# Refining a nanobody against a tRNA methyltransferase

The nanobody covers a patch of tRNA (cytidine(34)-2'-O)-methyltransferase from Pseudomonadota where a loop of acidic and hydrophobic residues meets helical segments and a strand.

Target sequence: MFDIVLVHPEIPPNTGNVIRLAANTGARLHLVEPLGFTLEDKQLKRAGLDYHDLATMQVHPSWPACRVALQGKPTYAFTSRAHQLYTDIRYGADDAFVFGAEAQGLPEKILGEFPAERRVRLPMRPGNRSLNLSNAVAIVVYEAWRQQGFR

Starting nanobody: QVQLVESGGGVVQPGRSLRLSCAASGFIFIISEMGWYRQAPGKQRELVASISGNGVLKNYADSVKGRFTISRDNSKNTMYLQMNSLKPEDTAVYYCARRLIRLWPGEEPSYYWGQGTQVTVSS

This is the structural model for those sequences.
């Protein structure tokens, strides 16, 4: 079972899309506070999310609390500053994928905990526009899941 | 409307057990960190135990470790506190609490509180 981590997500529709993605792919979802929004029922209802979609999610007060919940499983940070492409990684069945905030990406303190072999990027054409957070998560989860034979 | 309703308090002799329940409504229970706090007369409210939304991460005050067990049933939107080997110093009002999500760096923890249930341990 994969784990998806959103560190300090800022935009409710992006998080809503990732909640749905996690439910549909069988991944667990972790949100690391602070969040740029509350998780109140109005915003989630507008996204079409229900109680079952939320069953795969946990909110953590801090990154250290989230790391404890990950139980030392292999963990990758996704950042445009990495040298390895997301397709170059041999993913395990229980790997964790860490993504930063829409505007600033991962905080330097958090990113600094990842050695170079655990930092990964998605390719973009020159003159780049940022990938939408939920699209980046979907691309990574489906590649890792493909490597697992979609089991 | 957020509601936290405690039950299960009472008067018991030292060494006995009680089980507290907190029925929750009006918010998304399964993702909420919950906790039990207590306040003895003339003292500040203190954490007794806390539990993560999925129930995996639990914390206990040193004074209750090994005697108290926090749990939750997400299908019933209910949190529990099993209190074994009760001592007179456990006498307090026990409060169910929901921790609010922080929205900005450096924000202090804040909570929604229940009404409380009295636990009295006396001979």
């Amino acid at each position: 079972m994969f784990d998806i981590v959103l560190v300090h997500p800022e935009i409710p529709p992006n998080t809503g899309n990732v909640i749905r993605l996690a439910a549909n792919t069988g991944a667990r979802l972790h949100l690391v506070e602070p969040l740029g929004f509350t998780l109140e029922d109005k915003q989630l209802k507008r996204a079409g999310l229900d109680y079952h979609d939320l069953a795969t999610m946990q909110v953590h007060p801090s990154w250290p609390a989230c790391r404890v919940a990950l139980q030392g499983k292999p963990t990758y940070a996704f950042t445009s500053r990495a040298h390895q492409l997301y397709t170059d990684i041999r993913y395990g069945a229980d790997d964790a994928f860490v993504f930063g905030a829409e505007a600033q990406g991962l905080p330097e303190k958090i990113l600094g905990e990842f050695p170079a072999e655990r930092r990964v990027r998605l390719p973009m054409r020159p003159g780049n526009r940022s990938l939408n957070l939920s699209n980046a998560v979907a691309i990574v989860v489906y590649e890792a899941w493909r490597q697992q034979g979609f089991r | 409307q957020v509601q936290l309703v405690e039950s299960g308090g009472g008067v018991v002799q030292p060494g006995r057990s009680l089980r507290l329940s907190c029925a929750a409504s009006g918010f998304i229970f399964i993702i909420s960190e919950m906790g039990w706090y207590r306040q003895a007369p003339g003292k500040q409210r203190e954490l007794v135990a806390s539990i993560s939304g999925n129930g995996v991460l639990k914390n206990y005050a040193d004074s209750v470790k090994g005697r108290f067990t926090i749990s939750r049933d997400n299908s019933k939107n209910t949190m529990y506190l099993q209190m074994n080997s009760l001592k007179p110093e456990d006498t307090a009002v026990y409060y169910c609490a929901r921790r609010l999500i922080r929205l900005w760096p450096g924000e202090e923890p804040s909570y929604y509180w229940g009404q409380g249930t009295q636990v009295t341990v006396s001979s």

All structures and effects here come from computational prediction, not measurement. Numbering is sequential along each chain, and residues belong to the nanobody unless labelled as the target's. Each design mutates the incumbent, the best design so far.

## Design 1: S52K and L103F

S52 in CDR2 hydrogen-bonds to target Q58, while L103 in CDR3 rests against target F37 and T38. With S52K and L103F, predicted binding is much weaker. No reliable complex emerges, so crowding by either larger side chain is only a guess. The start remains the incumbent.

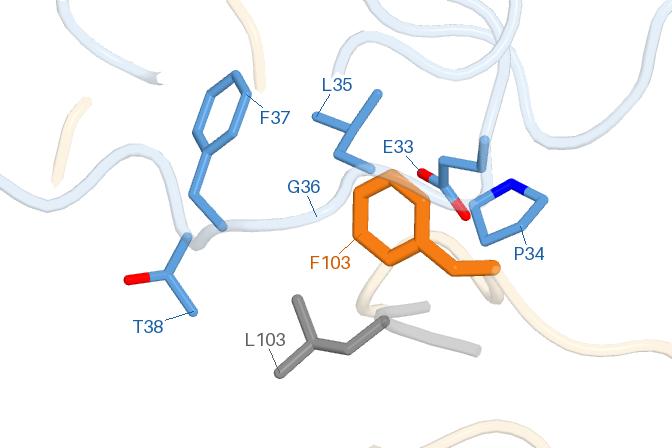
L103F overlaid on the earlier pose near target F37 and T38, with the old side chain gray, the new one orange and target residues blue. Each close-up shows one of several predicted models, with close polar atoms joined by dashes; the text follows the consensus of the predictions, so the two can differ.

## Design 2: P105R

P105R replaces a CDR3 proline that lies against target P34. The mutation is expected to help and is carried forward. Arginine only grazes target P34, so contacts do not explain the gain; removing proline may let the loop settle more comfortably.

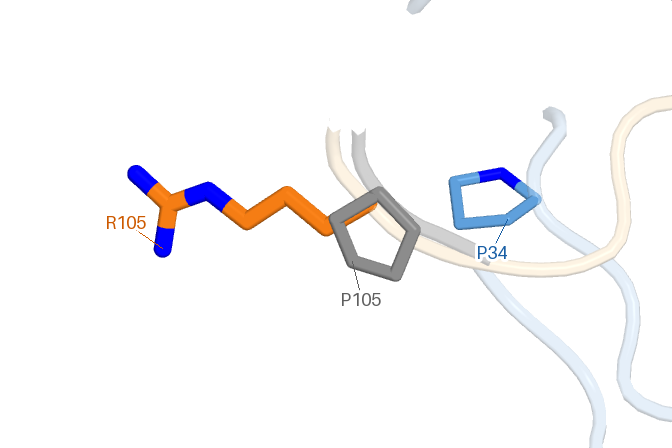
P105R beside target P34.

## Design 3: N54S and L57N

N54S shortens a CDR2 residue that leans on target Q58 and makes a backbone hydrogen bond to it. L57N replaces a leucine that skims target A69. Together they are predicted to be very harmful. The nanobody cannot be placed with confidence, leaving the cause unresolved.

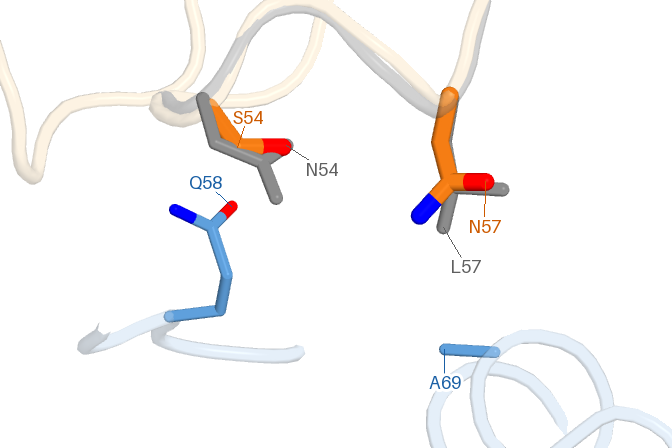
N54S and L57N overlaid on the earlier pose, with target Q58 and A69.

## Design 4: I28L and I31L

In CDR1, I28 contacts target E40, D41, L44 and Y51, and I31 contacts target L39, L54 and M57. Combining I28L with I31L is predicted to be harmless, and the incumbent stays. L28 shifts to target L39, while L31 keeps its partners. Preserved hydrophobic bulk may let this pair repack.

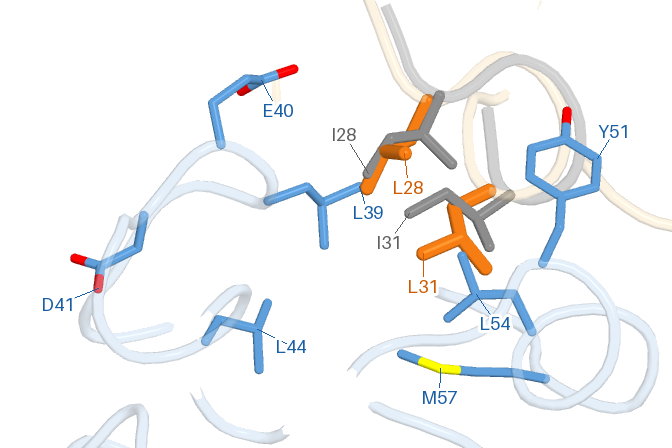
I28L and I31L among target L39, D41, L44, L54 and M57.

## Design 5: I31M and N54Y

I31M lengthens the side chain facing target L39, L54 and M57, and N54Y puts a ring where asparagine meets target Q58. Predicted binding is far weaker. There is no dependable structure to inspect, though tyrosine may be too bulky here.

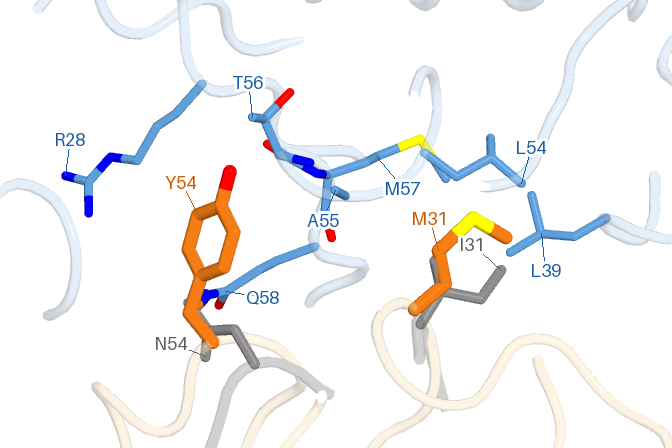
I31M and N54Y with target L39, L54, M57 and Q58.

## Design 6: I31M

I31M now appears alone, at the same hydrophobic patch of target L39, L54 and M57. It is expected to hurt. Methionine reaches the same residues, but its flexible, unbranched chain may fit them less snugly. The loss is smaller than in design 5, suggesting that N54Y adds harm there.

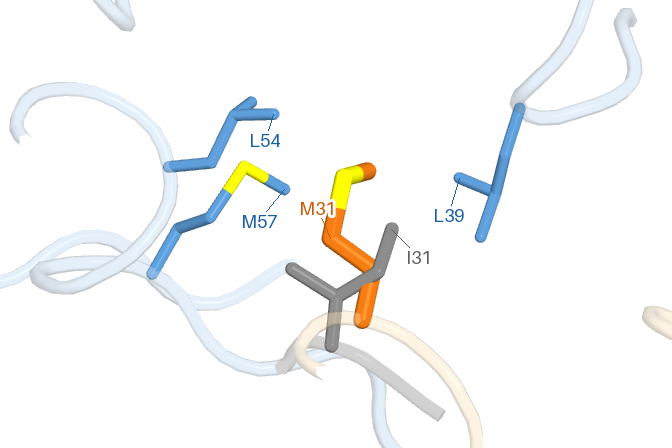
I31M against target L39, L54 and M57.

## Design 7: N54L and L103S

N54L removes the amide beside target Q58, and L103S removes the leucine covering target F37 and T38. The pair is expected to hurt badly. The new leucine meets target T56 and Q58 without the hydrogen bond, and serine only brushes the target loop. Either lost bonding or lost hydrophobic cover could be responsible.

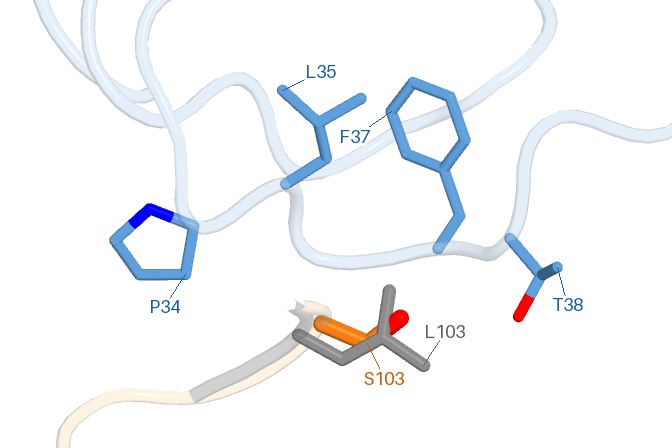
L103S near target P34, L35, F37 and T38.

## Design 8: F27N and W104K

F27N and W104K replace loosely engaged aromatics: F27 in CDR1 grazes target Y51, and W104 in CDR3 grazes target P34. Predicted binding is stronger, making this the incumbent. N27 and I28 both gain backbone hydrogen bonds to target D41, while K104 stays peripheral. Better seating of CDR1 is a plausible reason, although neither mutation is isolated.

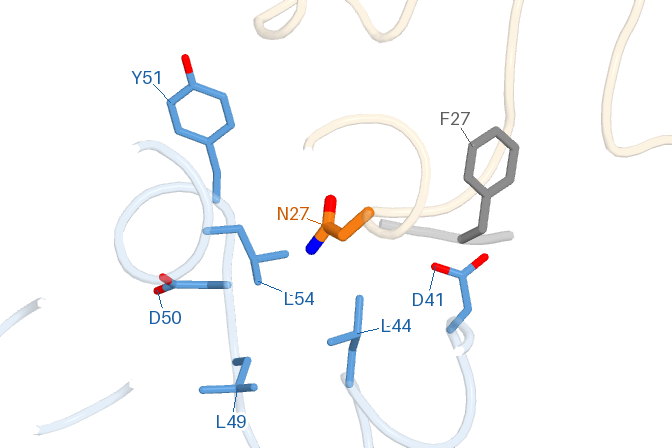
F27N near target D41 and Y51, with the old binder overlaid on the new pose.

## Design 9: N27F and I28T

N27F and I28T alter the residues whose backbones bond to target D41; I28 also nestles against target E40 and L44. This combination is predicted to be very harmful. The bonds disappear, and both new residues make only glancing contact. Smaller, polar threonine may anchor CDR1 poorly, and restoring phenylalanine may contribute.

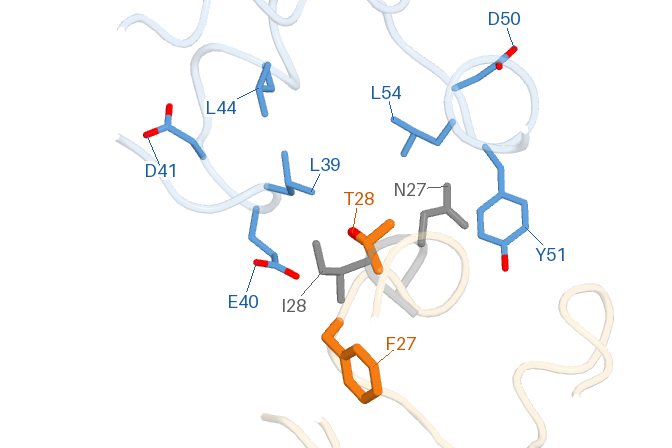
N27F and I28T with target L39, E40, D41 and L44.

## Design 10: I30Y and L100R

I30Y enlarges a CDR1 residue resting on target Y51 and L54, while L100R adds charge where CDR3 skims target E33 and E40. Predicted binding becomes much weaker. The nanobody shifts, Y30 moves to target L39 and V59, and the backbone bonds to target D41 are lost. R100 forms no salt bridge. The ring may displace CDR1, but the two effects cannot be separated.

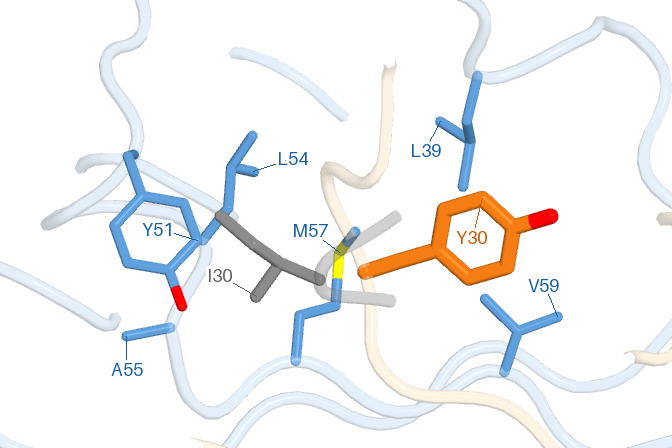
I30Y with target L39, Y51, L54 and V59.

## Design 11: R102F

R102F changes a CDR3 arginine that lies along target E33, bonds through its backbone to target E33 and L35, and hydrogen-bonds to the backbone of target P61. It is expected to hurt greatly. Phenylalanine loses these bonds and sits against target T38. An aromatic ring cannot supply arginine's hydrogen bonding, which probably helps position the loop.

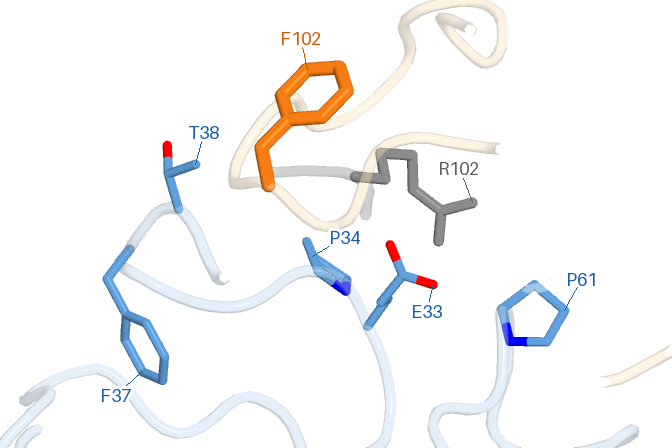
R102F with target E33, T38 and P61.

## Design 12: N27R and K104W

N27R changes a residue whose backbone bonds to target D41, and K104W restores tryptophan at a faint contact with target P34. Predicted binding is essentially unchanged, so the incumbent stays. R27 keeps the backbone bond and reaches target L49 and D50, while W104 remains marginal. That shared backbone bond may matter more than the added contacts.

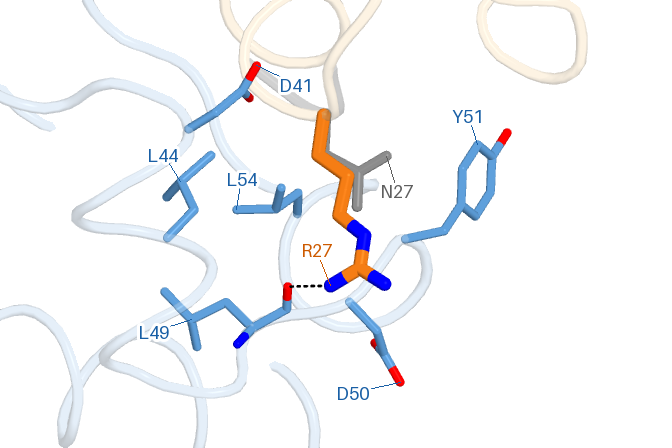
N27R near target D41, L49 and D50.

## Design 13: S52N and I101V

S52N alters a serine that now lacks a stable target contact. I101V trims a CDR3 side chain touching target E33, L35, L39 and V59. The pair is predicted to be helpful, and both mutations join the incumbent. N52 brushes target Q58, V101 retains target E33 and L35, I28 gains target L39, and L103 regains target F37. Valine may leave its neighbours room to settle, though S52N could also be responsible.

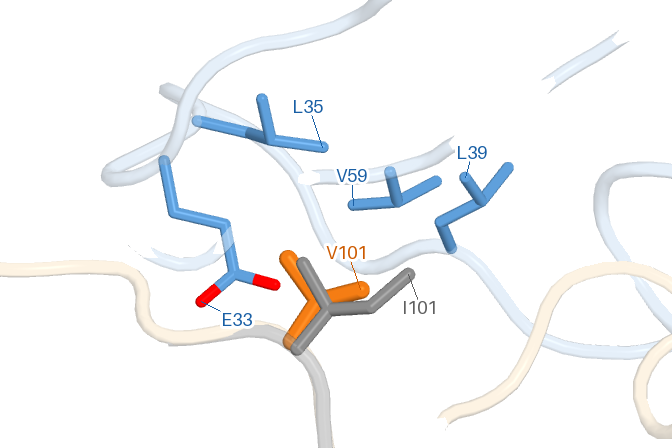
I101V among target E33, L35, L39 and V59.

## Design 14: L100T

L100T puts a small polar residue where leucine just reaches target E40. It is predicted to be harmless but is not adopted. Threonine only skims target E33 and E40, suggesting that this side chain contributes little to the interface.

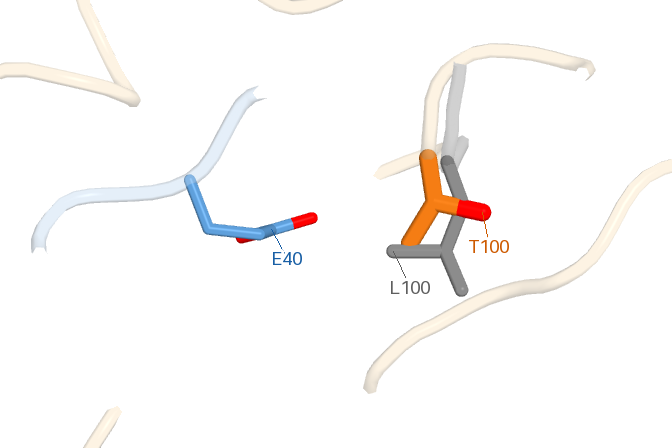
L100T beside target E40.

## Design 15: I31V and R99Y

I31V shortens the side chain contacting target L39, L54, M57 and V59. R99Y removes a CDR3 salt bridge to target E33. The result is far weaker predicted binding, without a trustworthy pose. Reduced hydrophobic filling, lost charge pairing or both could explain it.

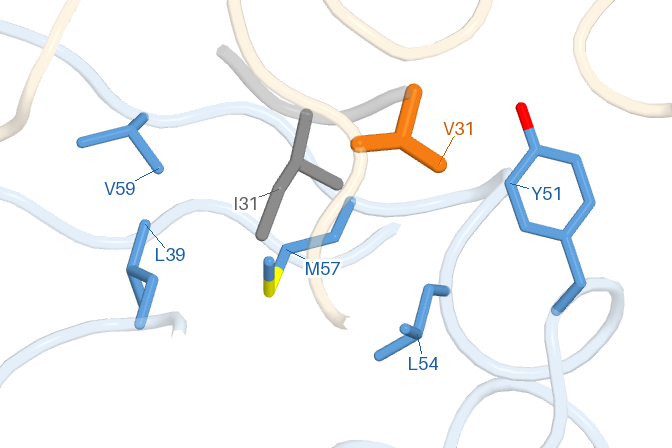
I31V with target L39, L54, M57 and V59.

## Design 16: I28L

I28L returns alone, where isoleucine now contacts target L39, E40, D41 and L44. This time it is predicted to be very harmful. Leucine keeps those partners, but I31 loses target L39 and L54, and R98 loses its salt bridge to target E40. Different branching may disturb the neighbours. The tolerance in design 4 could reflect the accompanying I31L or the earlier background.

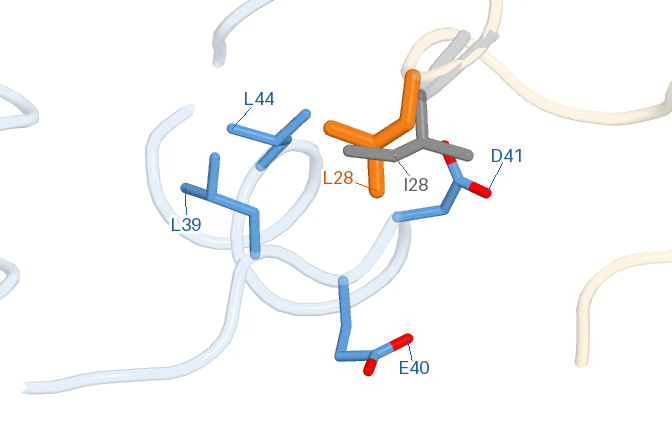
I28L against target L39, E40, D41 and L44.

## Design 17: R102N

R102N puts a short polar residue where arginine stretches along target E33 to the backbone of target P61. Predicted binding is much weaker. The backbone bonds to target E33 and L35 survive, but the side-chain contacts vanish. Together with design 11, this suggests a need for arginine's reach and polar, charged tip.

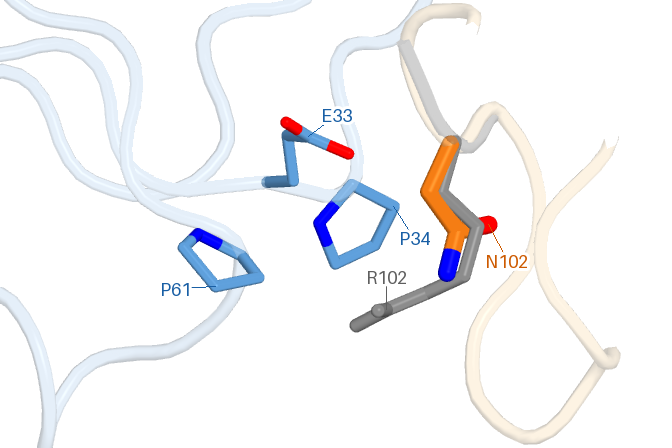
R102N with target E33, P34 and P61.

## Design 18: R98Q and V101L

R98Q neutralizes the CDR3 partner of target E40, and V101L enlarges the residue against target E33 and L35. These mutations are expected to hurt severely. Q98 makes no lasting contact, and L101 moves to target L39 and V59. The missing salt bridge and the altered packing are both plausible causes.

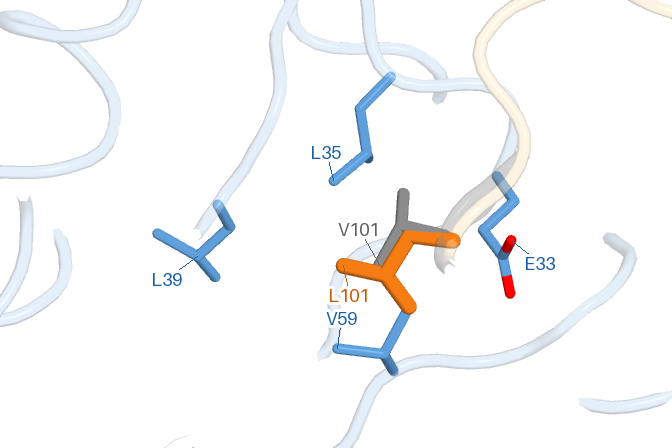
V101L among target E33, L35, L39 and V59.

## What this target wants

Design 13 is the best overall, carrying F27N, S52N, I101V, W104K and P105R. Its modelled interface is confident, and its predicted binding is much stronger than the start's.

Final nanobody: QVQLVESGGGVVQPGRSLRLSCAASGNIFIISEMGWYRQAPGKQRELVASINGNGVLKNYADSVKGRFTISRDNSKNTMYLQMNSLKPEDTAVYYCARRLVRLKRGEEPSYYWGQGTQVTVSS

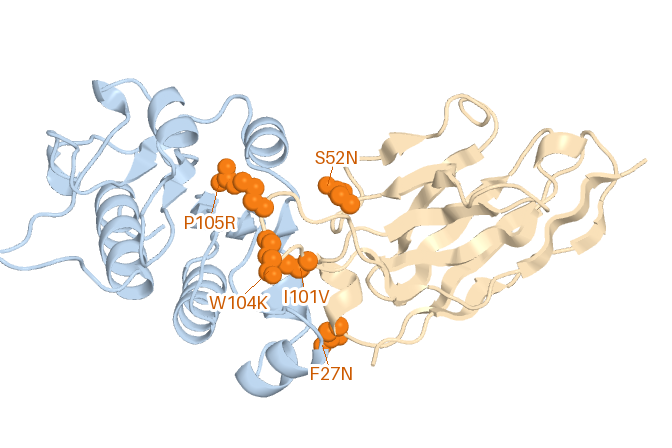
The final complex, with the target pale blue, the nanobody pale orange and side chains that differ from the start as orange spheres.

In CDR1, the predictions favor branched hydrophobic side chains: I28 against target L39 and L44, I30 against target Y51 and L54, and I31 against target L39, L54, M57 and V59. Asparagine or arginine at position 27 accommodates backbone bonding to target D41. In CDR2, they favor keeping polar N54 beside target Q58.

In CDR3, they favor R98 and R99 paired with target E40 and E33, and R102 reaching the backbone of target P61. Compact V101 and hydrophobic L103 cover target L35 and F37, while positions 100 and 104 allow some variation.

The clearest things to avoid are phenylalanine or asparagine at binder position 102, methionine at 31, and leucine at 28 in the final background. Evidence from paired mutations also argues, less directly, against removing the salt bridges or placing bulky rings at binder positions 30 and 54.